Substitutions in a nanobody against a biotin/lipoyl-containing protein

The target is a biotin/lipoyl-containing protein from Bacteroidota: MVLSDNYDLLVERLGLSVNVEAATNEVTAPMPGLILEVLVEVGQEVTGGTPLLVLEAMKMENVLKADGEGTVKAIRVSKGDAVDKRQLLIEME

The starting nanobody, numbered sequentially along the chain rather than by an antibody scheme: DVQLQESGGGLVQAGGSLRLSCAASGSIFSFDLTGWWRQAPGKEREFVARIDNNGGTTLADSVKGRFTISIDSAENTLALQMNRLKPEDTAVYYCFAITDVRYWGQGTQVTVSS

Co-folded model of the target and the binder:
């Protein structure tokens, strides 16, 4: 069976299922914009609704919040960065 | 819509103290974060202090040990106690509050003379 057919898609989905679990710990930009402030630090514990960062888009200062409990593993952006839709901003664990 | 109003600014001599207040439309406890930024003439706006709704505080290094941020539940206001003021603390001080967006007040002038 060639790996480039339905079996490849199933293997990729199983790998993506594992990566999706890790990726569900990712905070991404919902729209293009400018990072105005990062409100958390690496190692900080958060809960659902905790403000994570401020993104300027559409002439508003939008606040991105944690979806649930977690700890900030890595911050991939800094104040002043322009970001694209779906760009990784913060990794959670 | 959120409205924020700062008060308590003014002229003070170096080494002196001021207490800033920020009143919000509605309950101050309805925000996830509240705090202060300042902007000196010719400079970019800079962070001063913030407090979350659990009482956790963060202060800029330049003001630690001199400034205290708190929520006055009886007055329904955010407060910034500023002690041992220096001329470099001269700025317009802005209150902010965070929900799904960040809101700003119009600012209050603090001038510290030598």
């Amino acid at each position: 069976m060639v790996l480039s057919d339905n079996y490849d898609l199933l293997v990729e989905r199983l790998g993506l299922s594992v990566n999706v679990e890790a990726a569900t710990n990712e905070v991404t930009a919902p729209m293009p914009g400018l990072i105005l402030e990062v409100l958390v630090e690496v190692g900080q514990e958060v809960t659902g609704g905790t403000p994570l960062l401020v993104l300027e888009a559409m002439k508003m200062e939008n606040v991105l919040k944690a979806d649930g409990e977690g700890t900030v593993k890595a911050i991939r952006v800094s104040k002043g960065d322009a970001v694209d839709k779906r760009q990784l901003l913060i990794e959670m664990e | 819509d959120v409205q924020l109003q700062e008060s308590g600014g003014g002229l003070v001599q170096a080494g002196g103290s001021l207490r800033l207040s920020c009143a919000a439309s509605g309950s101050i406890f309805s925000f996830d974060l509240t705090g202060w930024w300042r902007q000196a003439p010719g400079k970019e706006r800079e962070f001063v202090a913030r407090i979350d709704n659990n009482g956790g505080t963060t202060l800029a290094d330049s003001v630690k040990g001199r400034f205290t941020i708190s929520i006055d539940s009886a007055e329904n206001t955010l407060a910034l106690q500023m002690n041992r003021l220096k001329p470099e603390d001269t700025a317009v001080y802005y209150c902010f509050a965070i929900t799904d967006v960040r809101y700003w007040g119009q600012g209050t002038q603090v001038t510290v003379s030598s």

All structures and binding effects described here come from computation, and none has been measured.

Is there any binding benefit from changing the binder's Asp100 to Ser? No benefit is predicted, and no harm. Asp100, in the CDR3 loop, makes a backbone-to-backbone hydrogen bond with the target's Val63 and a salt bridge with its Lys65, both on a strand. Serine gives up the salt bridge but keeps the backbone bond, which suggests that the charge here is dispensable. The starting design remains the parent, the best design so far, on which the next step is made.

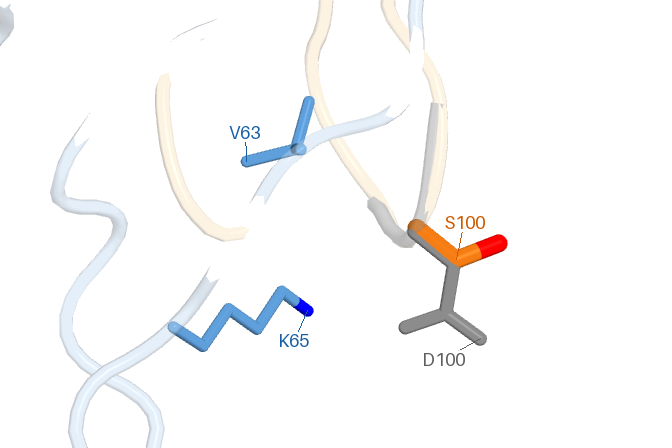
Asp100 to Ser beside the target's Val63 and Lys65, with the old side chain in gray, the new one in orange and target residues in blue. Dashes in these pictures mark polar contacts in a single prediction; the text goes by what most predictions agree on, which may be fewer bonds.

Does Asp32 to Asn reduce how well the binder holds onto the target? Yes, the predicted hold is reduced, so Asp32 stays. This CDR1 residue rests against the target's Pro51 and also pairs with Lys65. Asparagine is almost the same shape but uncharged, and it keeps no lasting contact with the target. Charge seems to matter more here than at position 100.

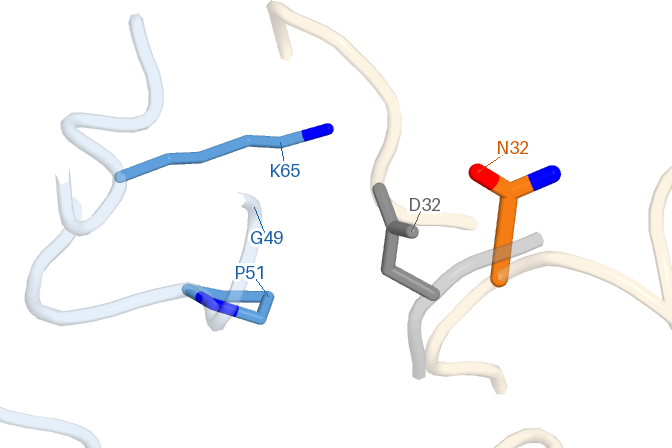
Asp32 to Asn, with the target's Gly49, Pro51 and Lys65.

How does the binder with Arg102 to Gln compare with the parent? It probably binds far less well, and the substitution is dropped. Arg102, in CDR3, forms salt bridges with the target's Glu37 and Glu61, lies against Val54 and Glu61, and bonds backbone to backbone with Glu61. Glutamine is shorter and neutral, so it cannot offer those acids a countercharge. No reliable bound structure emerges for this variant.

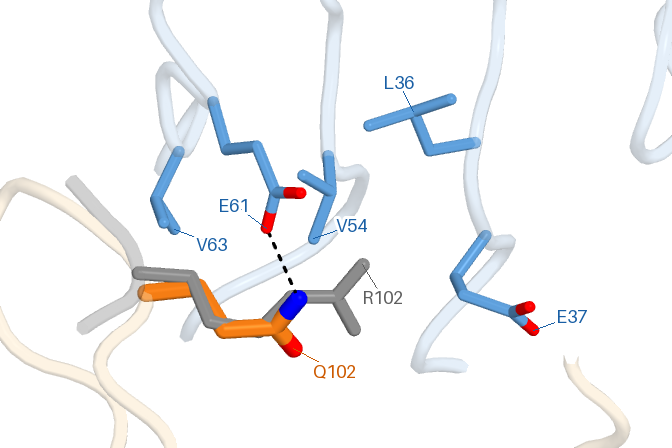
Arg102 to Gln among the target's Glu37, Val54 and Glu61.

How would you describe the impact of Arg102 to Tyr on binding? Strongly negative, most likely, and Arg102 stays. A tyrosine ring could in principle cover the target's Val54, and its hydroxyl could donate a hydrogen bond. Yet the binder can no longer be placed with confidence, suggesting that neither feature replaces a positive charge near the glutamates.

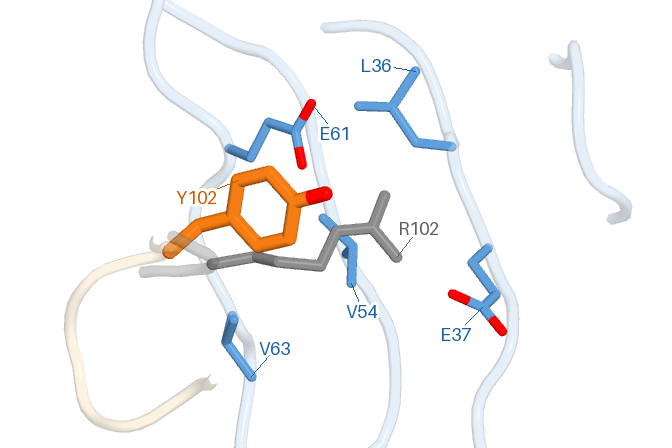
Arg102 to Tyr, overlaid on the parent's pose, with the target's Glu37, Val54 and Glu61.

Does Asp100 to Arg weaken the interaction between binder and target? Yes, it is predicted to weaken it greatly, and it is not kept. A long, positive side chain replaces the acid that paired with the target's Lys65, and the binding mode becomes uncertain. Since serine is tolerated, the lost salt bridge is an unlikely explanation. Repulsion or added bulk is more plausible.

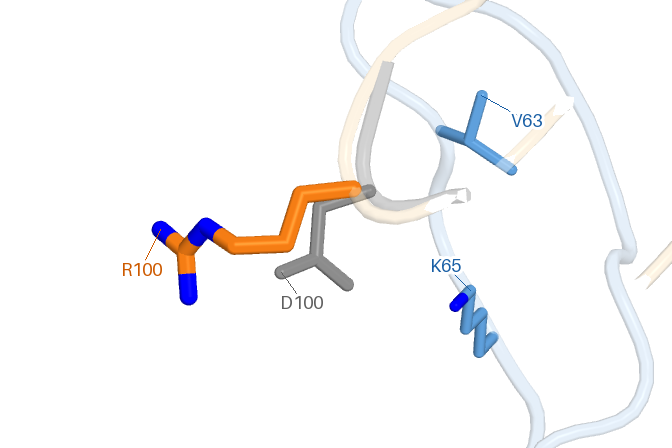
Asp100 to Arg near the target's Val63 and Lys65.

What does Asp100 to Asn do to the binder's affinity? Nothing meaningful; predicted affinity holds steady, and the parent is unchanged. Asparagine preserves the backbone bond to the target's Val63 and meets Lys65 with a hydrogen bond in place of the salt bridge. The same exchange is costly at position 32, so acids that reach the same lysine need not be equally important.

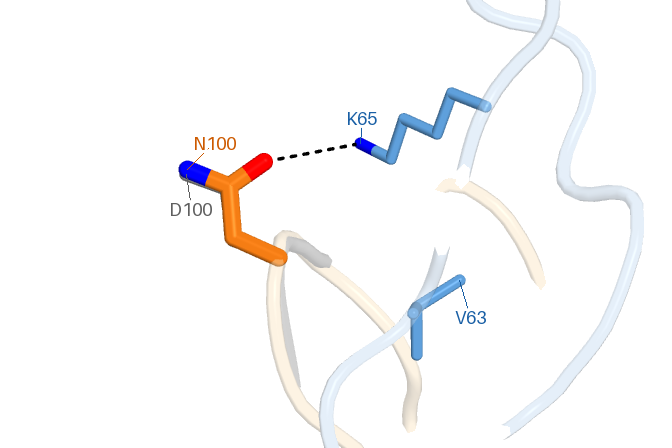
Asp100 to Asn, with the target's Val63 and Lys65.

Is anything gained from Arg102 to Leu? Nothing: it is a severe predicted liability and is set aside. Leucine might suit the hydrophobic Val54 of the target, but it offers Glu37 and Glu61 neither charge nor side-chain hydrogen bonds. The complex has no dependable pose, and we can infer that nonpolar packing is not enough here.

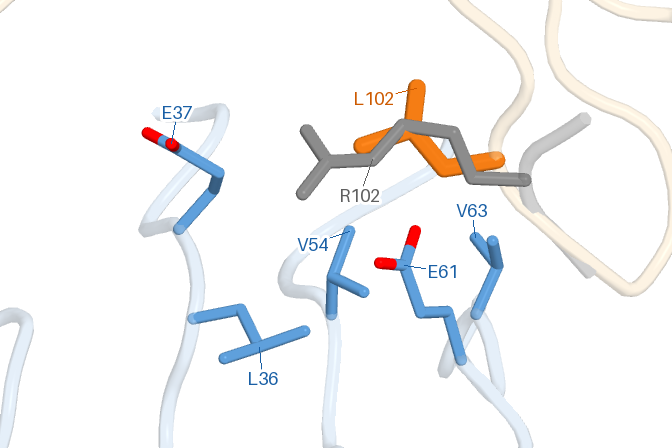
Arg102 to Leu beside the target's Glu37, Val54 and Glu61.

Does Thr99 to Trp loosen the binder's grip? Yes, the modelled grip is weaker, so Thr99 remains. This CDR3 residue hydrogen-bonds to the target's Lys65 through its backbone, and tryptophan does the same. The binder's Val101 even gains contact with the target's Met60. These contacts do not explain the loss, though the large, rigid ring may be awkward for the loop.

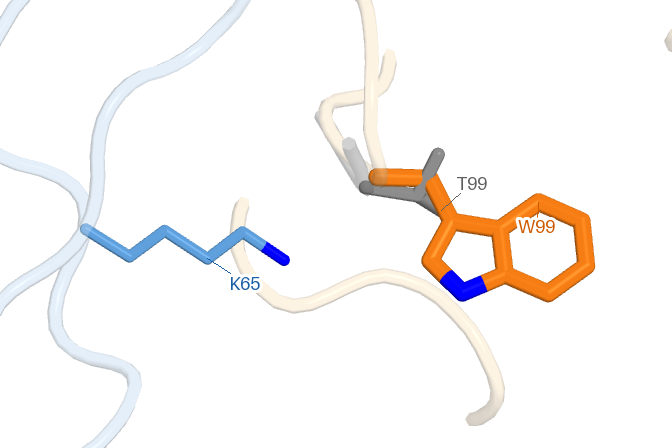
Thr99 to Trp next to the target's Lys65.

How does Asp100 to Lys measure up against the parent? It probably falls far short, and Asp100 is retained. The substitution puts a lysine where an acid faced the target's own Lys65, and no trustworthy pose results. As with arginine, length and positive charge arrive together, so we cannot tell which might disturb the backbone pairing with Val63.

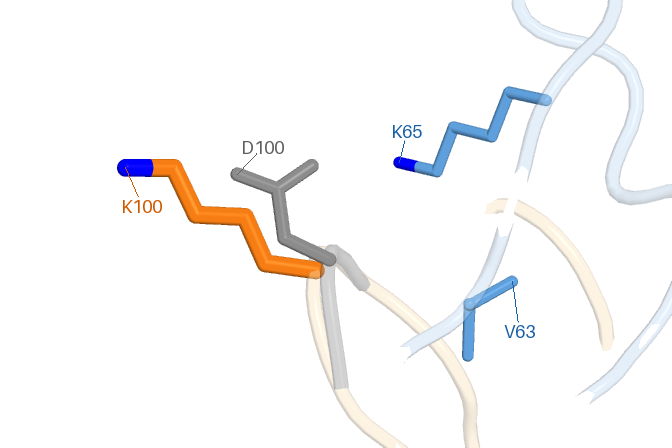
Asp100 to Lys near the target's Val63 and Lys65.

What impact would you expect from Leu33 to Ile? A positive one, most likely, and this variant becomes the parent. Leu33, in CDR1, sits against the target's loop residues Leu39 and Pro51, whereas isoleucine touches only Pro51. The lost contact hardly explains a gain, although in the new parent the binder's Ile98 reaches Leu39. Isoleucine branches closer to the backbone, which may let these hydrophobic side chains fit together better.

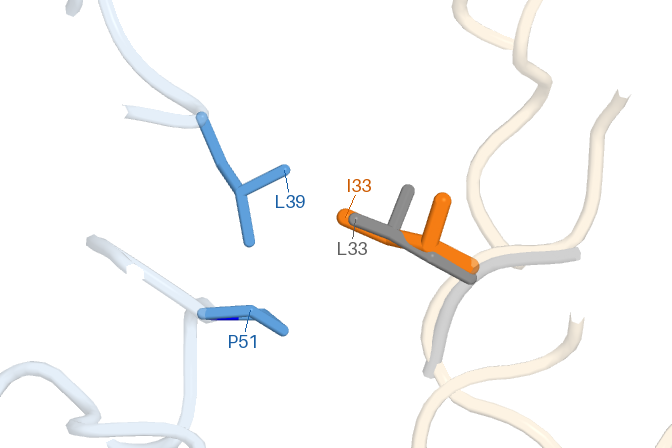
Leu33 to Ile, with the target's Leu39 and Pro51.

Does Arg102 to Ser weaken the interaction? Yes, drastically, according to the prediction, and it is discarded. Serine is too short to reproduce arginine's reach to the target's Glu37, Glu61 and Val54, and the binder finds no convincing placement. Amide, aromatic, aliphatic and small polar replacements now all fare alike, which points to arginine's combination of length and charge.

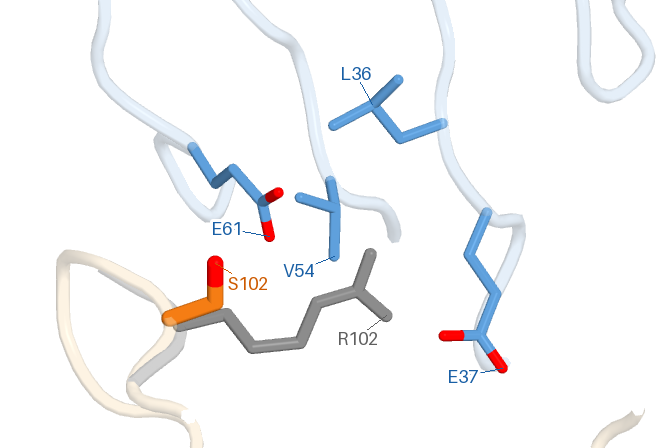
Arg102 to Ser, overlaid on the parent's pose, with the target's Glu37, Val54 and Glu61.

What does Ile98 to Met do to affinity? It raises the predicted affinity, and Met98 joins Ile33 in the parent. Ile98, in CDR3, lies on a hydrophobic patch formed by the target's Leu39, Pro51 and Val63. Methionine keeps Leu39 and Val63 and lets go of Pro51, which the binder's Ile33 already covers. Its flexible, unbranched chain may settle into the patch more comfortably.

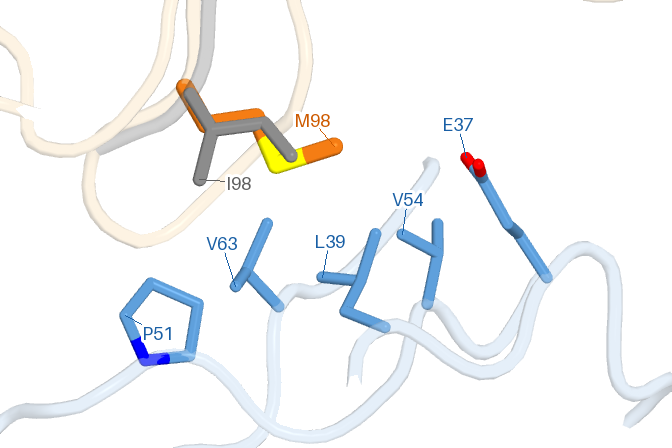
Ile98 to Met among the target's Leu39, Pro51, Val54 and Val63.

Does binding benefit from Asp100 to Phe? No, it is a major liability in the prediction and goes no further. Phenylalanine has no polar group for the target's Lys65, and the bound arrangement is left in doubt. Because it is uncharged, repulsion cannot explain every loss at this position. What arginine, lysine and phenylalanine share is size, so the backbone pairing with Val63 probably needs a compact residue.

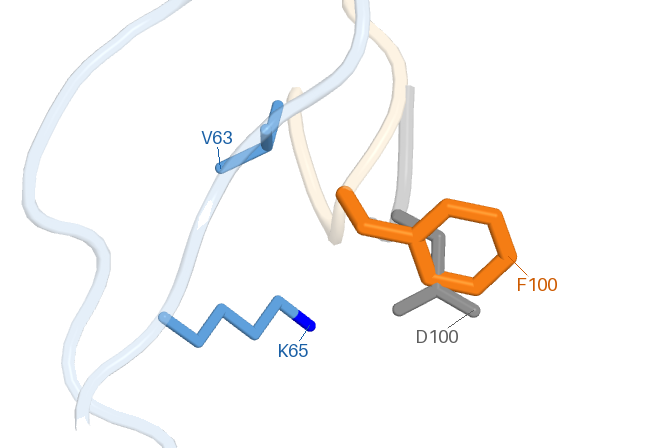
Asp100 to Phe, overlaid on the parent's pose, with the target's Val63 and Lys65.

Is the hold on the target reduced by Asp32 to Pro? Yes, the computed hold is much reduced, and the parent stands. Proline loses the contact with the target's Pro51 and only grazes Lys65, with no salt bridge. Farther away, the binder's Arg102 stops packing against the target's Glu61. Besides removing the charge, proline's constrained backbone may reshape CDR1 and shift how the binder sits.

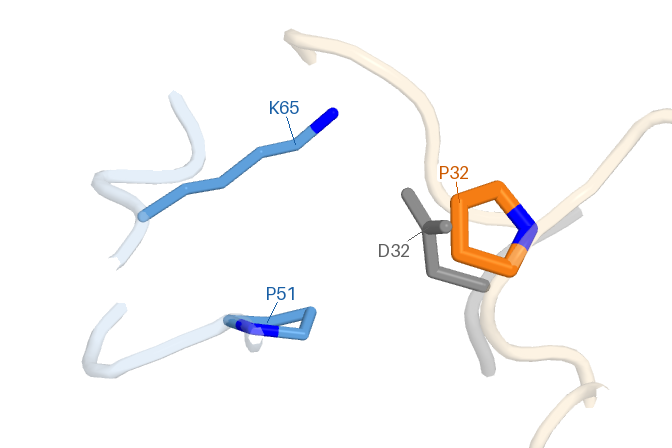
Asp32 to Pro beside the target's Pro51 and Lys65.

How does Asp32 to Met fare against the parent? It probably performs far worse, so it is left behind. Methionine still rests on the target's Pro51 and extends to Gly49, but the salt bridge to Lys65 is gone. Touching more of this loop apparently does not make up for losing the charge pair.

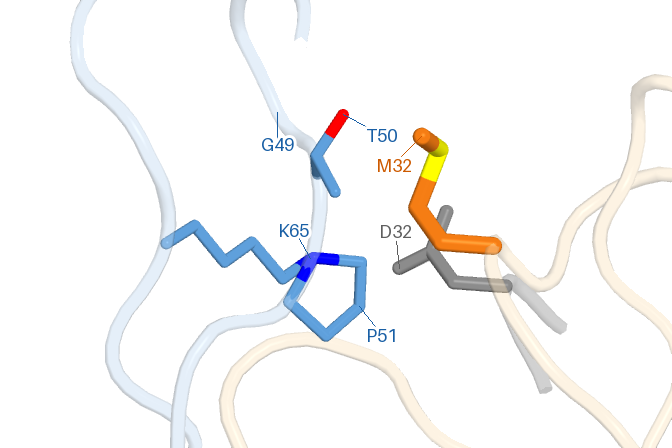
Asp32 to Met, with the target's Gly49, Thr50, Pro51 and Lys65.

How would you judge the effect of Met98 to Arg on binding? Very negative, most likely, and Met98 stays. Arginine is long and flexible like methionine, but it brings a charge to the spot that meets the target's Leu39 and Val63. No well-defined complex is predicted. The likely cost is pulling a charged group out of water and into nonpolar surroundings.

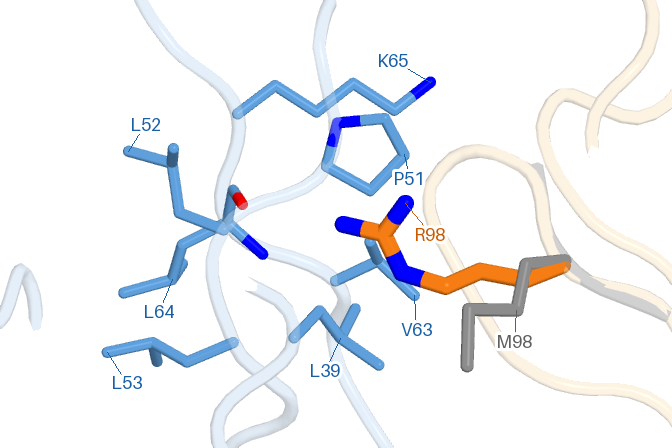
Met98 to Arg, overlaid on the parent's pose, with the target's Leu39, Pro51, Val63 and Lys65.

Does Thr99 to Met weaken the interaction? No, the predicted interaction tightens, and Met99 is carried forward with Ile33 and Met98. The backbone hydrogen bond to the target's Lys65 persists, while the binder's Val101 gains packing against the target's Met60 and Glu61. Tryptophan also brought Val101 to Met60, in an earlier parent, and did worse, so that contact alone is no explanation. Methionine may help indirectly, letting CDR3 settle without the bulk of a ring.

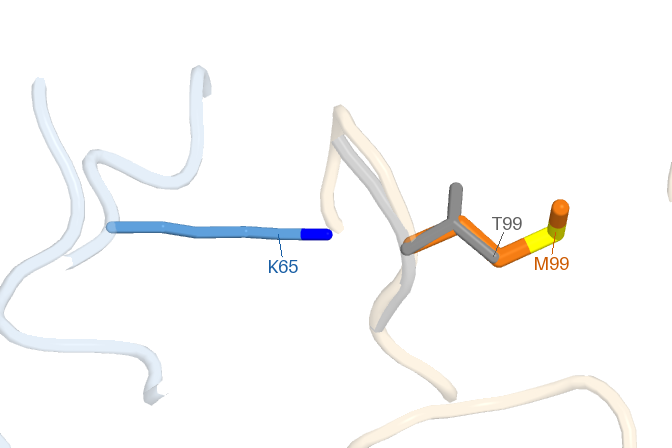
Thr99 to Met next to the target's Lys65.

What happens to affinity with Ile33 to Arg? Predicted affinity drops steeply, so Ile33 is kept. Isoleucine gives the target's Pro51 a compact nonpolar partner, and with arginine the binder's position cannot be pinned down. As at position 98, a long charged side chain seems ill suited to this hydrophobic patch.

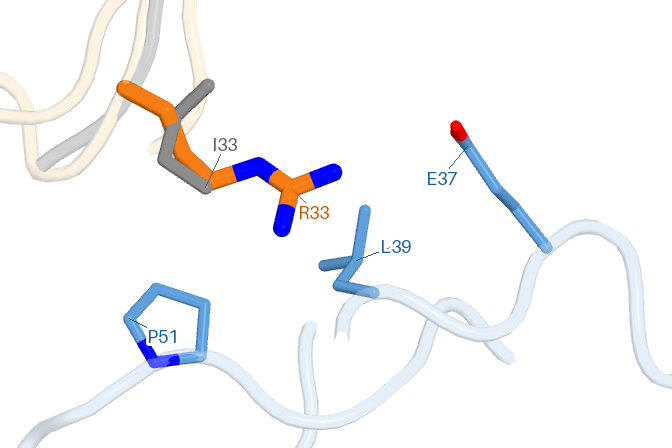
Ile33 to Arg, overlaid on the parent's pose, with the target's Glu37, Leu39 and Pro51.

Is there any binding benefit from Asp32 to Phe? None; it is predicted to be a serious liability, and Asp32 remains. The ring lies against the target's Gly49, Pro51 and Lys65 but cannot form a salt bridge, and the binder's Arg102 again loses its packing on the target's Glu61. Every replacement tried at position 32 removes the negative charge and does worse, which suggests that the charge is what counts.

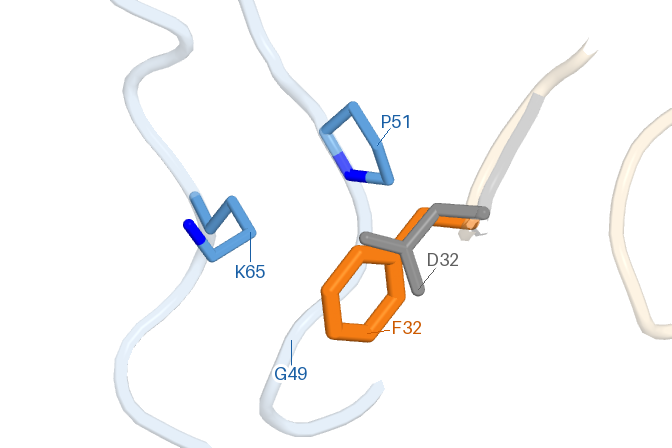
Asp32 to Phe beside the target's Gly49, Pro51 and Lys65.

The best design overall combines Leu33 to Ile, Ile98 to Met and Thr99 to Met. It is predicted to bind far better than the starting nanobody, with a confidently modelled interface.

Its sequence is: DVQLQESGGGLVQAGGSLRLSCAASGSIFSFDITGWWRQAPGKEREFVARIDNNGGTTLADSVKGRFTISIDSAENTLALQMNRLKPEDTAVYYCFAMMDVRYWGQGTQVTVSS

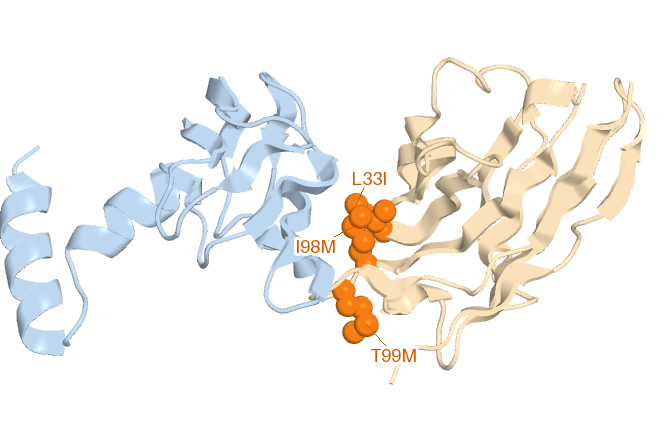
The whole final complex, with the target in pale blue, the binder in pale orange and the side chains that differ from the start as orange spheres.

So what does this target want from a binder? The predictions favor a CDR3 that hydrogen-bonds through its backbone to the target's strand at Glu61, Val63 and Lys65, with complementary charges at either end. The binder's Arg102 pairs with the target's Glu37 and Glu61, and its Asp32 pairs with Lys65. The binder's Arg50 also pairs with Glu37, its Trp104 hydrogen-bonds to Glu61, and its Val101 rests on Met60 and Glu61, though none of these was varied.

Between the charges, the predictions favor well-fitted hydrophobic side chains: isoleucine at binder position 33 against the target's Pro51, and methionine at 98, which in the final design meets Leu39, Val54 and Val63. Positions 99 and 100 appear to work mainly through their backbones, with methionine preferred at 99 and a small polar residue, Asp, Asn or Ser, at 100. The changes to avoid are replacing Arg102 or Asp32, putting arginine at 33 or 98, placing tryptophan at 99, and bringing a large side chain, charged or not, to 100.